Biochemist: Which surface of the target, a DUF86 domain-containing protein, does this 68-residue minibinder cover?

Target: MSRDDAYLLDLLLMAKDAHEFTKNQTRESFLSDRKGQYAVIRCLEVIGEVSKRLSPETIRRFSSIEWSSMARMRDMLIHSYGKVDLDEIWDTVKEDIPHLIATLEPCIDEFERQ

Starting binder: SIWRALERAVESDDPDDLRALYVMIRALLHDGDLSDDEYRELVRLYIRAFRRFGGDGFAVFWPFDEDD

Computed backbone of the complex, before any changes:
Amino acid sequence: MSRDDAYLLDLLLMAKDAHEFTKNQTRESFLSDRKGQYAVIRCLEVIGEVSKRLSPETIRRFSSIEWSSMARMRDMLIHSYGKVDLDEIWDTVKEDIPHLIATLEPCIDEFERQ
Amino acid sequence: SIWRALERAVESDDPDDLRALYVMIRALLHDGDLSDDEYRELVRLYIRAFRRFGGDGFAVFWPFDEDD
């Protein structure tokens, strides 16, 4: 039996944080906000790491989520040695994170029920 | 016991207690040696905490001061 619901809660929380950190910013203001950049990068690293740990059953259930893209983003962040593509990070947060939230947030009641 | 501490923290109005709660929950979920029953109870506590904040996750995990 998979214990993926805790991982999915972590993903949802990190996605909501990434959204919260950027919701009142423009691309330009984000590119100048070092603290916001570090916070968002941490969120994406956790999302990508957890995505690699999900069972095949969970991947199949949530097949609308691009799990391999999340894992690749984390790998790119690690291999950059602090030289990250901030435009790509901004695009990920604005283009991909909303779908992650919309897909997982409705599942919270189910996770509570067991 | 840690379970009583967790249950009290979930109901606390003190932001420091809520921050500590999330740290403890995540540590137990990912590094703890939990029985299936303990795991389910911890997930319920995690959801209760999550709902209480209503999406204020930034404040819970990282009480970020504006001192740059």

Structural biologist: A mostly helical face formed by both ends of the target chain. Ala6, Leu9, Leu13, Ile108 and Phe111 make a hydrophobic strip, bordered by Arg3 and the acidic Asp5, Asp10, Asp109 and Glu112. The binder covers it with its second and third helices and nearby loops. Every structure and outcome here is computed, with no binding measured. Each mutant is compared with the parent sequence, the best design up to that point.

Biochemist: What happens with Tyr39Leu/Arg51Glu in the binder's third helix?

Structural biologist: The calculation strongly disfavors it and cannot place the binder reliably. In the parent, Tyr39 hydrogen-bonds to the target's Asp5 and the backbone of Arg3 and Ala6, while Arg51 forms salt bridges with Asp109 and Glu112. Leucine lacks the hydroxyl, and glutamate would face like charges, so either could be responsible.

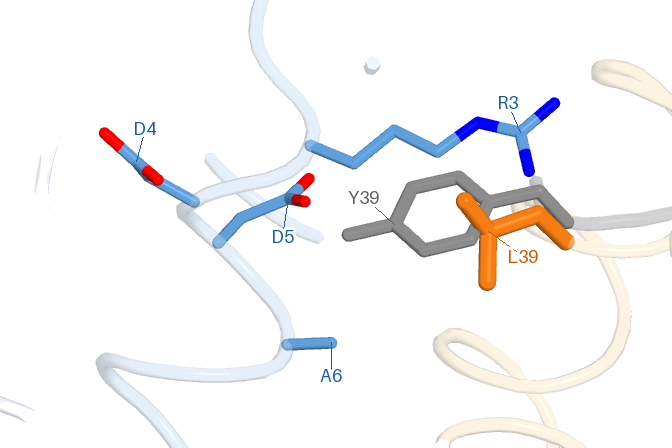
Tyr39Leu near target Arg3, Asp5 and Ala6, with the old side chain gray, the new one orange and target residues blue. Dashes in these pictures mark polar contacts in a single prediction; the text counts only contacts that most of the models share.

Biochemist: And Tyr39Val/Ile47Tyr?

Structural biologist: It is a far poorer predicted binder, with no dependable placement. Ile47 nestles against the target's Leu9, Ile108, Phe111 and Glu112, where tyrosine may be too bulky. Valine also cannot reproduce Tyr39's hydrogen bonds, so the causes are entangled.

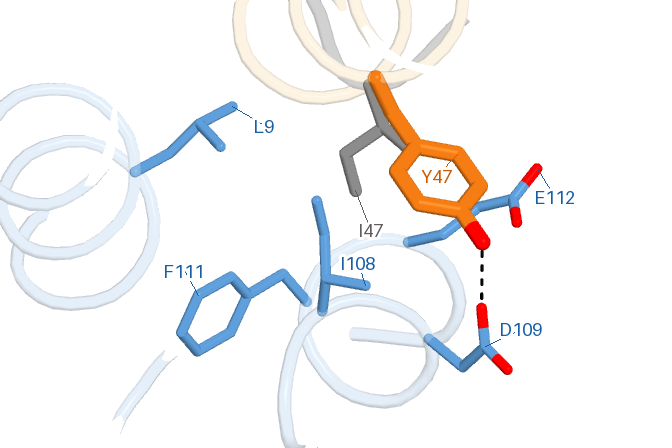
Ile47Tyr beside target Leu9, Ile108, Phe111 and Glu112.

Biochemist: What about Phe50Leu, further along that helix?

Structural biologist: The calculation favors it, and it becomes the parent sequence. Phenylalanine lies against the target's Leu12, Leu13, Lys16 and Ile108, whereas leucine settles on Leu9 and Leu13. The smaller aliphatic side chain may fit that strip more comfortably. Meanwhile, the binder's Tyr22 gains a hydrogen bond to target Asp10 as His30 loses one.

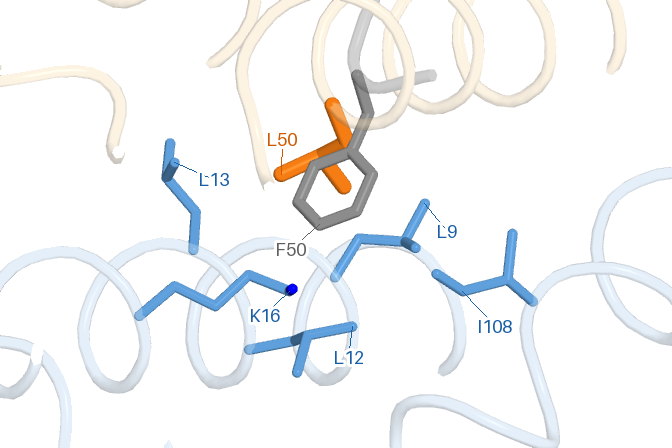
Phe50Leu among target Leu9, Leu12, Leu13, Lys16 and Ile108.

Biochemist: How does Ile47Ala/Trp62Pro compare?

Structural biologist: This mutant is a better predicted binder, and both replacements carry forward. Alanine loses the target's Leu9 but retains Ile108, Phe111 and Glu112. In the binder's tail, Trp62 touches target Phe21, Lys35, Gly36 and Ala39, while proline finds no lasting partner. The binder's Val43 and Arg48 pick up contacts with Asp5 and Glu112, respectively. Perhaps the helix seats better, but neither replacement can be credited alone.

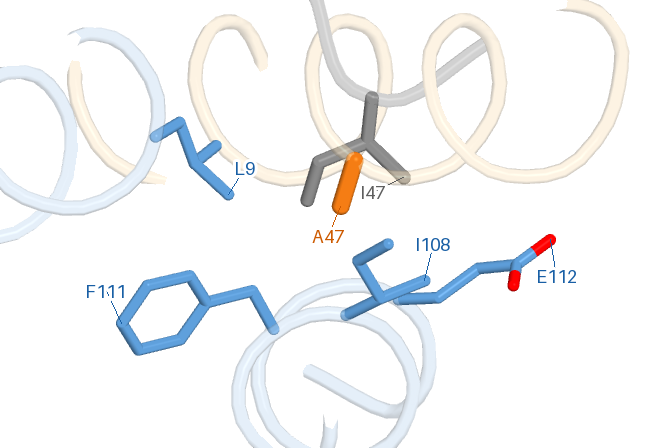
Ile47Ala with target Leu9, Ile108, Phe111 and Glu112.

Biochemist: What does Asp36Gln do, early in the third helix?

Structural biologist: It is heavily disfavored, leaving the predicted complex uncertain. Asp36 touches the target's Met1 and pairs with Arg3. Neutral glutamine cannot form that salt bridge, which suggests the charge helps position this end of the helix.

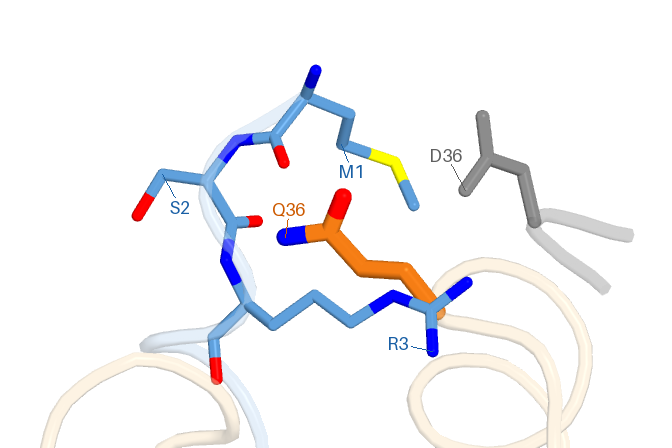
Asp36Gln near target Met1, Ser2 and Arg3.

Biochemist: And Tyr46Phe?

Structural biologist: Predicted binding is about the same, so the parent stays. Tyr46 rests on the target's Leu9 and Asp10 and hydrogen-bonds to the latter. Phenylalanine keeps the packing and adds Leu13. The binder's Tyr22 now hydrogen-bonds to Asp10, possibly compensating for the missing hydroxyl.

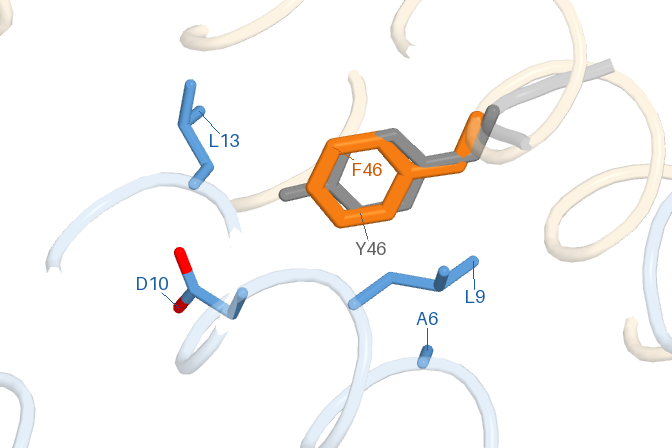
Tyr46Phe beside target Leu9, Asp10 and Leu13.

Biochemist: What comes of Arg51Tyr/Glu66Tyr?

Structural biologist: A much poorer predicted binder, with no trustworthy arrangement on the target. Arg51 lies against the target's Ile108 and bridges to Asp109 and Glu112, whereas the binder's Glu66 has no regular partner. Losing the positive charge is the likelier cause, though the pair cannot establish that.

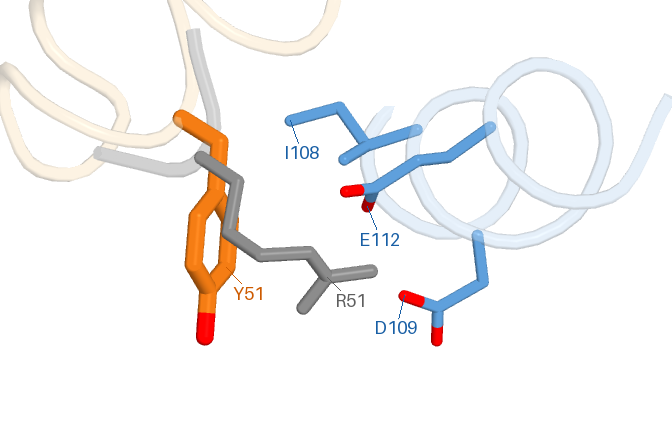
Arg51Tyr near target Ile108, Asp109 and Glu112.

Biochemist: How about Tyr39Gln alone?

Structural biologist: The calculation disfavors it. Tyrosine rests on the target's Arg3 and Ala6 and hydrogen-bonds to the backbone there, but glutamine merely grazes Met1, Ser2 and Arg3. The binder's Leu34, Ser35 and Asp36 also lose their bonds to Arg3. A flexible polar side chain seems a weak substitute for the ring.

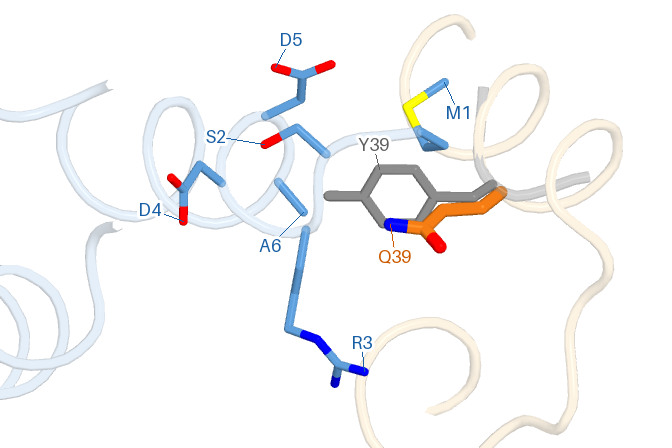
Tyr39Gln beside target Met1 through Ala6.

Biochemist: And Tyr39Lys/Val60Glu?

Structural biologist: That pair is strongly disfavored, and no convincing complex emerges. Lysine removes the ring that covers the target's Arg3 and Ala6, and glutamate puts a charge where the binder's Val60 meets hydrophobic Leu13. Both could contribute.

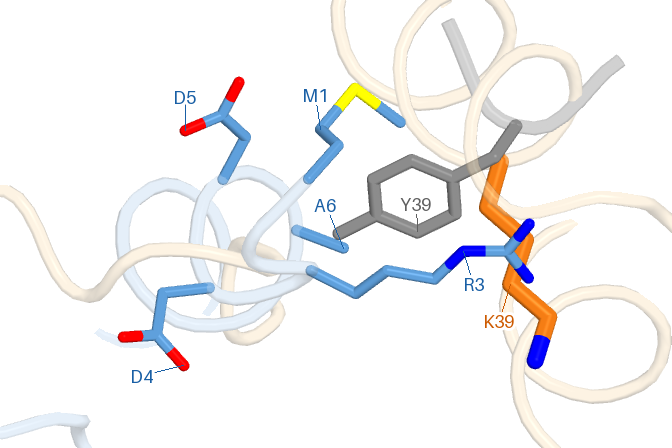
Tyr39Lys near target Met1, Arg3, Asp5 and Ala6.

Biochemist: What about Val43Pro/Phe64His?

Structural biologist: This is a far poorer predicted binder, whose position is unresolved. Val43 sits against the target's Asp5, Ala6 and Phe111, while Phe64 only brushes Arg42. Proline cannot donate a backbone hydrogen bond and may distort the third helix, although histidine's effect isn't isolated.

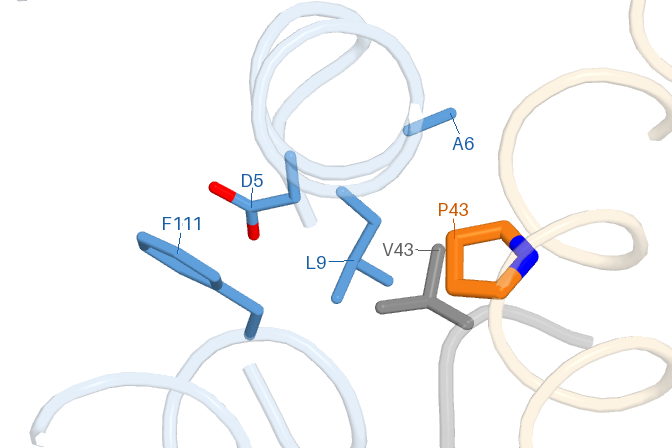
Val43Pro with target Asp5, Ala6, Leu9 and Phe111.

Biochemist: How does Leu34Gly fare, in the loop before that helix?

Structural biologist: The calculation weighs heavily against it, and the binder shifts. Leu34 makes a backbone hydrogen bond with the target's Arg3, while glycine holds no consistent contact. The binder's Ser35, Asp36 and Tyr39 lose bonds to Arg3 too. Since glycine has the same backbone groups, leucine probably matters by holding the loop in shape.

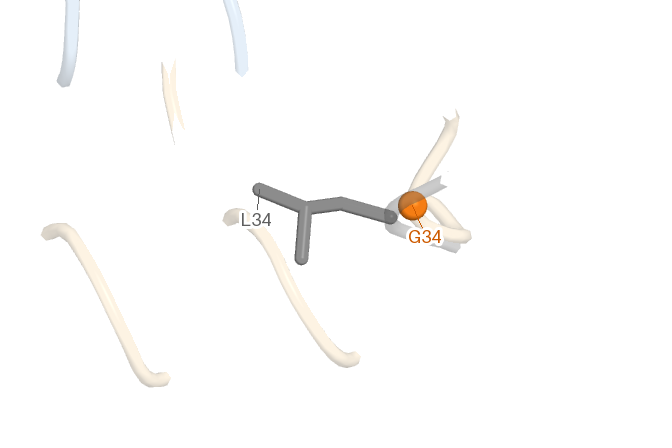
Leu34Gly, with no target residue near enough to be drawn.

Biochemist: And Tyr39Arg?

Structural biologist: It is a poorer predicted binder. Arginine still touches the target's Arg3, and it forms a salt bridge with Asp5 and a hydrogen bond to Ser2's backbone. However, tyrosine's contact with Ala6 goes, and the binder moves, breaking the bridge from its Arg26 to target Asp10. The new charge pair apparently doesn't repay those losses.

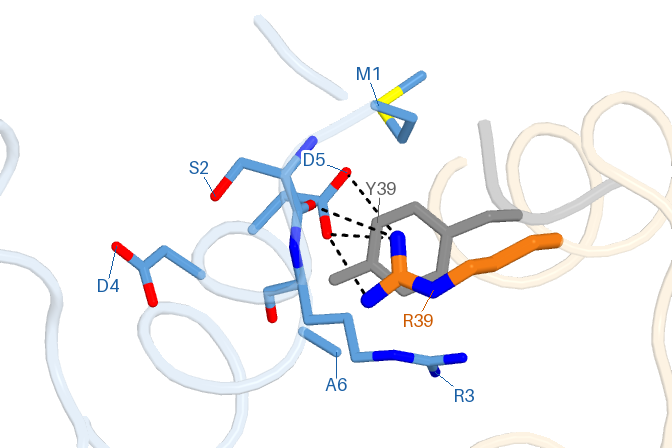
Tyr39Arg beside target Ser2, Arg3, Asp5 and Ala6.

Biochemist: What does Arg48Thr change?

Structural biologist: The calculation is essentially indifferent, and the parent is kept. Arg48 forms a salt bridge with the target's Glu112, whereas threonine has no persistent contact. That bridge looks dispensable, perhaps because the binder's Arg51 also serves Glu112.

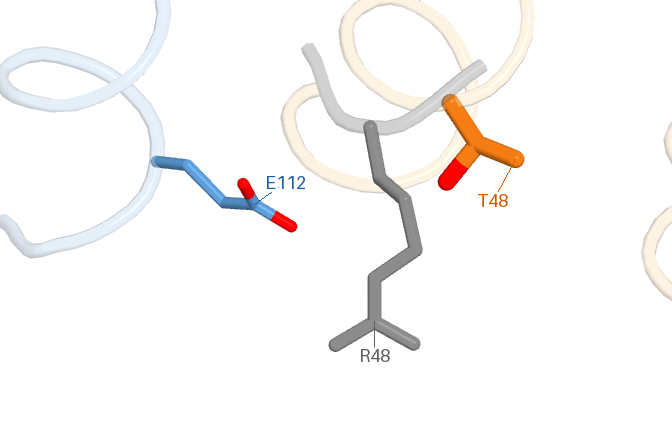
Arg48Thr next to target Glu112.

Biochemist: And Tyr39Phe/Asp67Asn?

Structural biologist: It comes out roughly level in predicted binding and isn't carried forward. Phenylalanine gives up the hydrogen bonds but covers the target's Met1, Ser2, Arg3 and Ala6. Binder position 67 stays unengaged. The binder shifts, losing bonds to Arg3, including Asp36's salt bridge, while its Phe61 and Phe64 reach target Val46. The ring may matter more than the hydroxyl, although those new contacts could mask a cost.

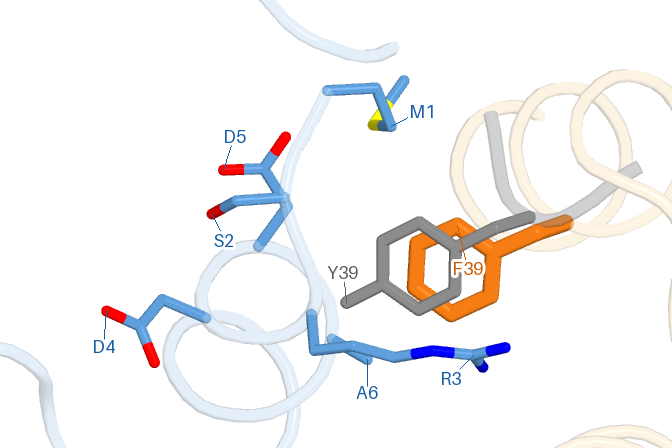
Tyr39Phe beside target Met1, Ser2, Arg3 and Ala6.

Biochemist: What about Asp65Tyr, in the tail?

Structural biologist: This mutant is favored by the calculation and becomes the parent sequence. Aspartate has no stable partner, but tyrosine lies against the target's Tyr7, Val46, Glu49, Val50 and Arg53 and hydrogen-bonds to Asp10. The binder's Asp68 also gains a salt bridge with Arg53. The ring seems to anchor the tail, covering nonpolar surface while its hydroxyl meets an acid.

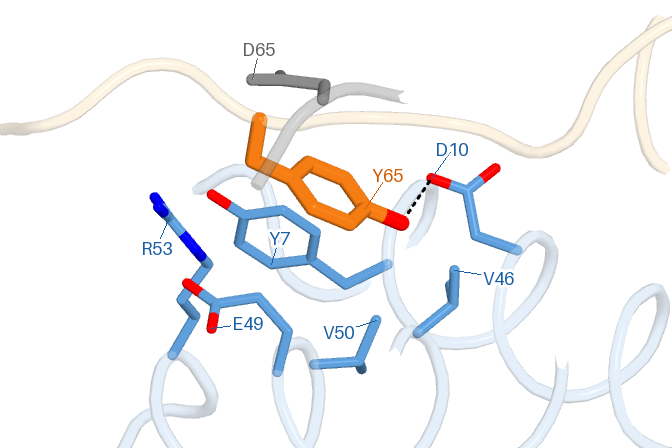
Asp65Tyr among target Tyr7, Asp10, Val46, Glu49, Val50 and Arg53.

Biochemist: How does Val43Ile/Pro63Glu do?

Structural biologist: The calculation disfavors it. Isoleucine keeps valine's contacts with the target's Asp5, Ala6 and Phe111 and adds Leu9, though the binder's Tyr39 loses hold of Arg3. Pro63 rests on target Asp10, Met14 and Val46, and glutamate maintains none of that. This pair alone can't apportion the loss.

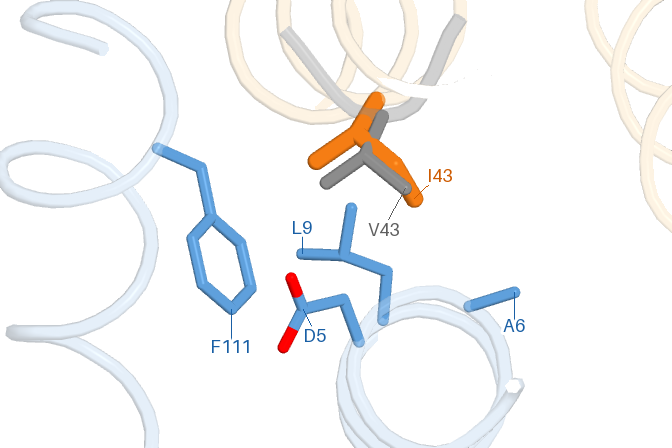
Val43Ile with target Asp5, Ala6, Leu9 and Phe111.

Biochemist: And Pro63Glu by itself?

Structural biologist: It too is a poorer predicted binder, so this replacement could account for the pair's decline. Glutamate again abandons proline's contacts, and the binder's Pro62 slips off target Arg42. Proline probably stiffens the tail and suits the nonpolar patch, whereas glutamate would bring negative charge near Asp10.

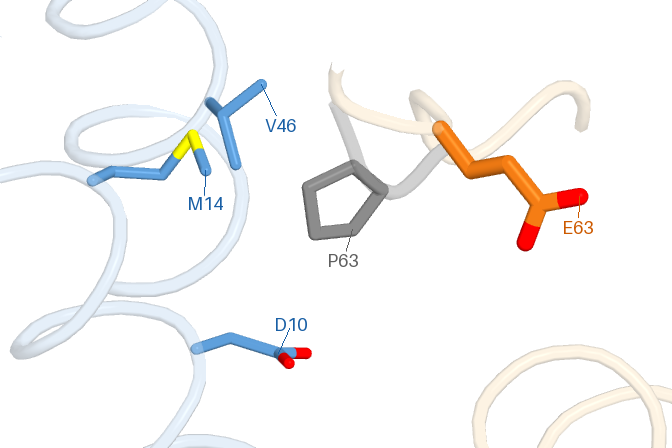
Pro63Glu near target Asp10, Met14 and Val46.

Biochemist: What happens with Leu29Arg/Ala47Met?

Structural biologist: It is sharply disfavored, with no reliable docking position. Leu29, in the second helix, touches the target's Ala6, and Ala47 fits against Leu9, Ile108, Phe111 and Glu112. Arginine brings charge to a nonpolar contact, and methionine may crowd its site. Their effects can't be separated.

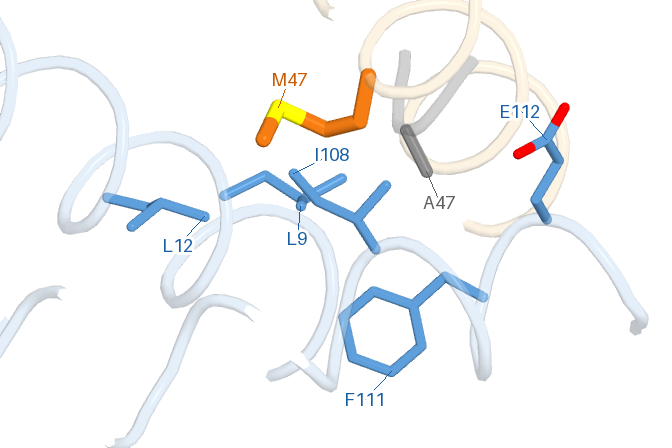
Ala47Met beside target Leu9, Ile108, Phe111 and Glu112.

Biochemist: Which design is best overall?

Structural biologist: The one carrying Ile47Ala/Phe50Leu/Trp62Pro/Asp65Tyr. It is a far better predicted binder than the start, and its interface is modelled with confidence.

Final binder: SIWRALERAVESDDPDDLRALYVMIRALLHDGDLSDDEYRELVRLYARALRRFGGDGFAVFPPFYEDD

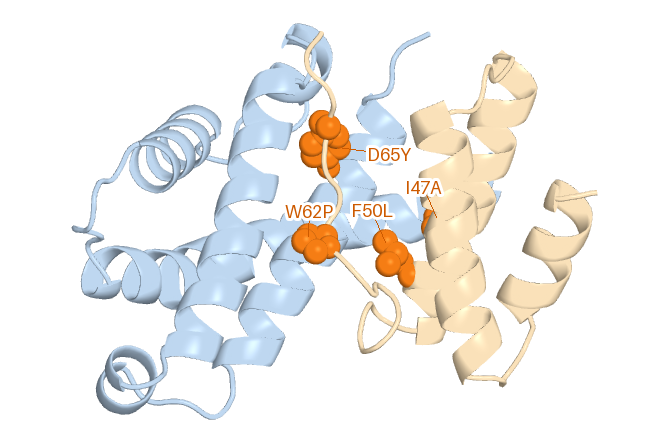
The final complex, with the target pale blue, the binder pale orange and side chains that differ from the start as orange spheres.

Biochemist: So what does this target want from a binder?

Structural biologist: The predictions favor modest aliphatic side chains along its hydrophobic strip: the binder's Val43, Ala47 and Leu50, with leucine preferred to phenylalanine at 50. Binder positions 39 and 46 suit aromatic rings, and their hydroxyls appear negotiable. Near the target's Arg3, the predictions favor Asp36's negative charge and Leu34 in the preceding loop. The binder's Arg26 meets Asp10, and its Arg51 meets Asp109 and Glu112, while Arg48 seems optional. In the tail, Pro63 and Tyr65 are favored for reaching the patch around target Asp10 and Val46.

The replacements to avoid, by these calculations, are glycine at binder position 34, glutamine at 36, glutamine or arginine at 39, and glutamate at 63. Proline at 43, tyrosine or methionine at 47, charges at 29 or 60, and loss of Arg51 also look risky, though that evidence comes only from paired replacements.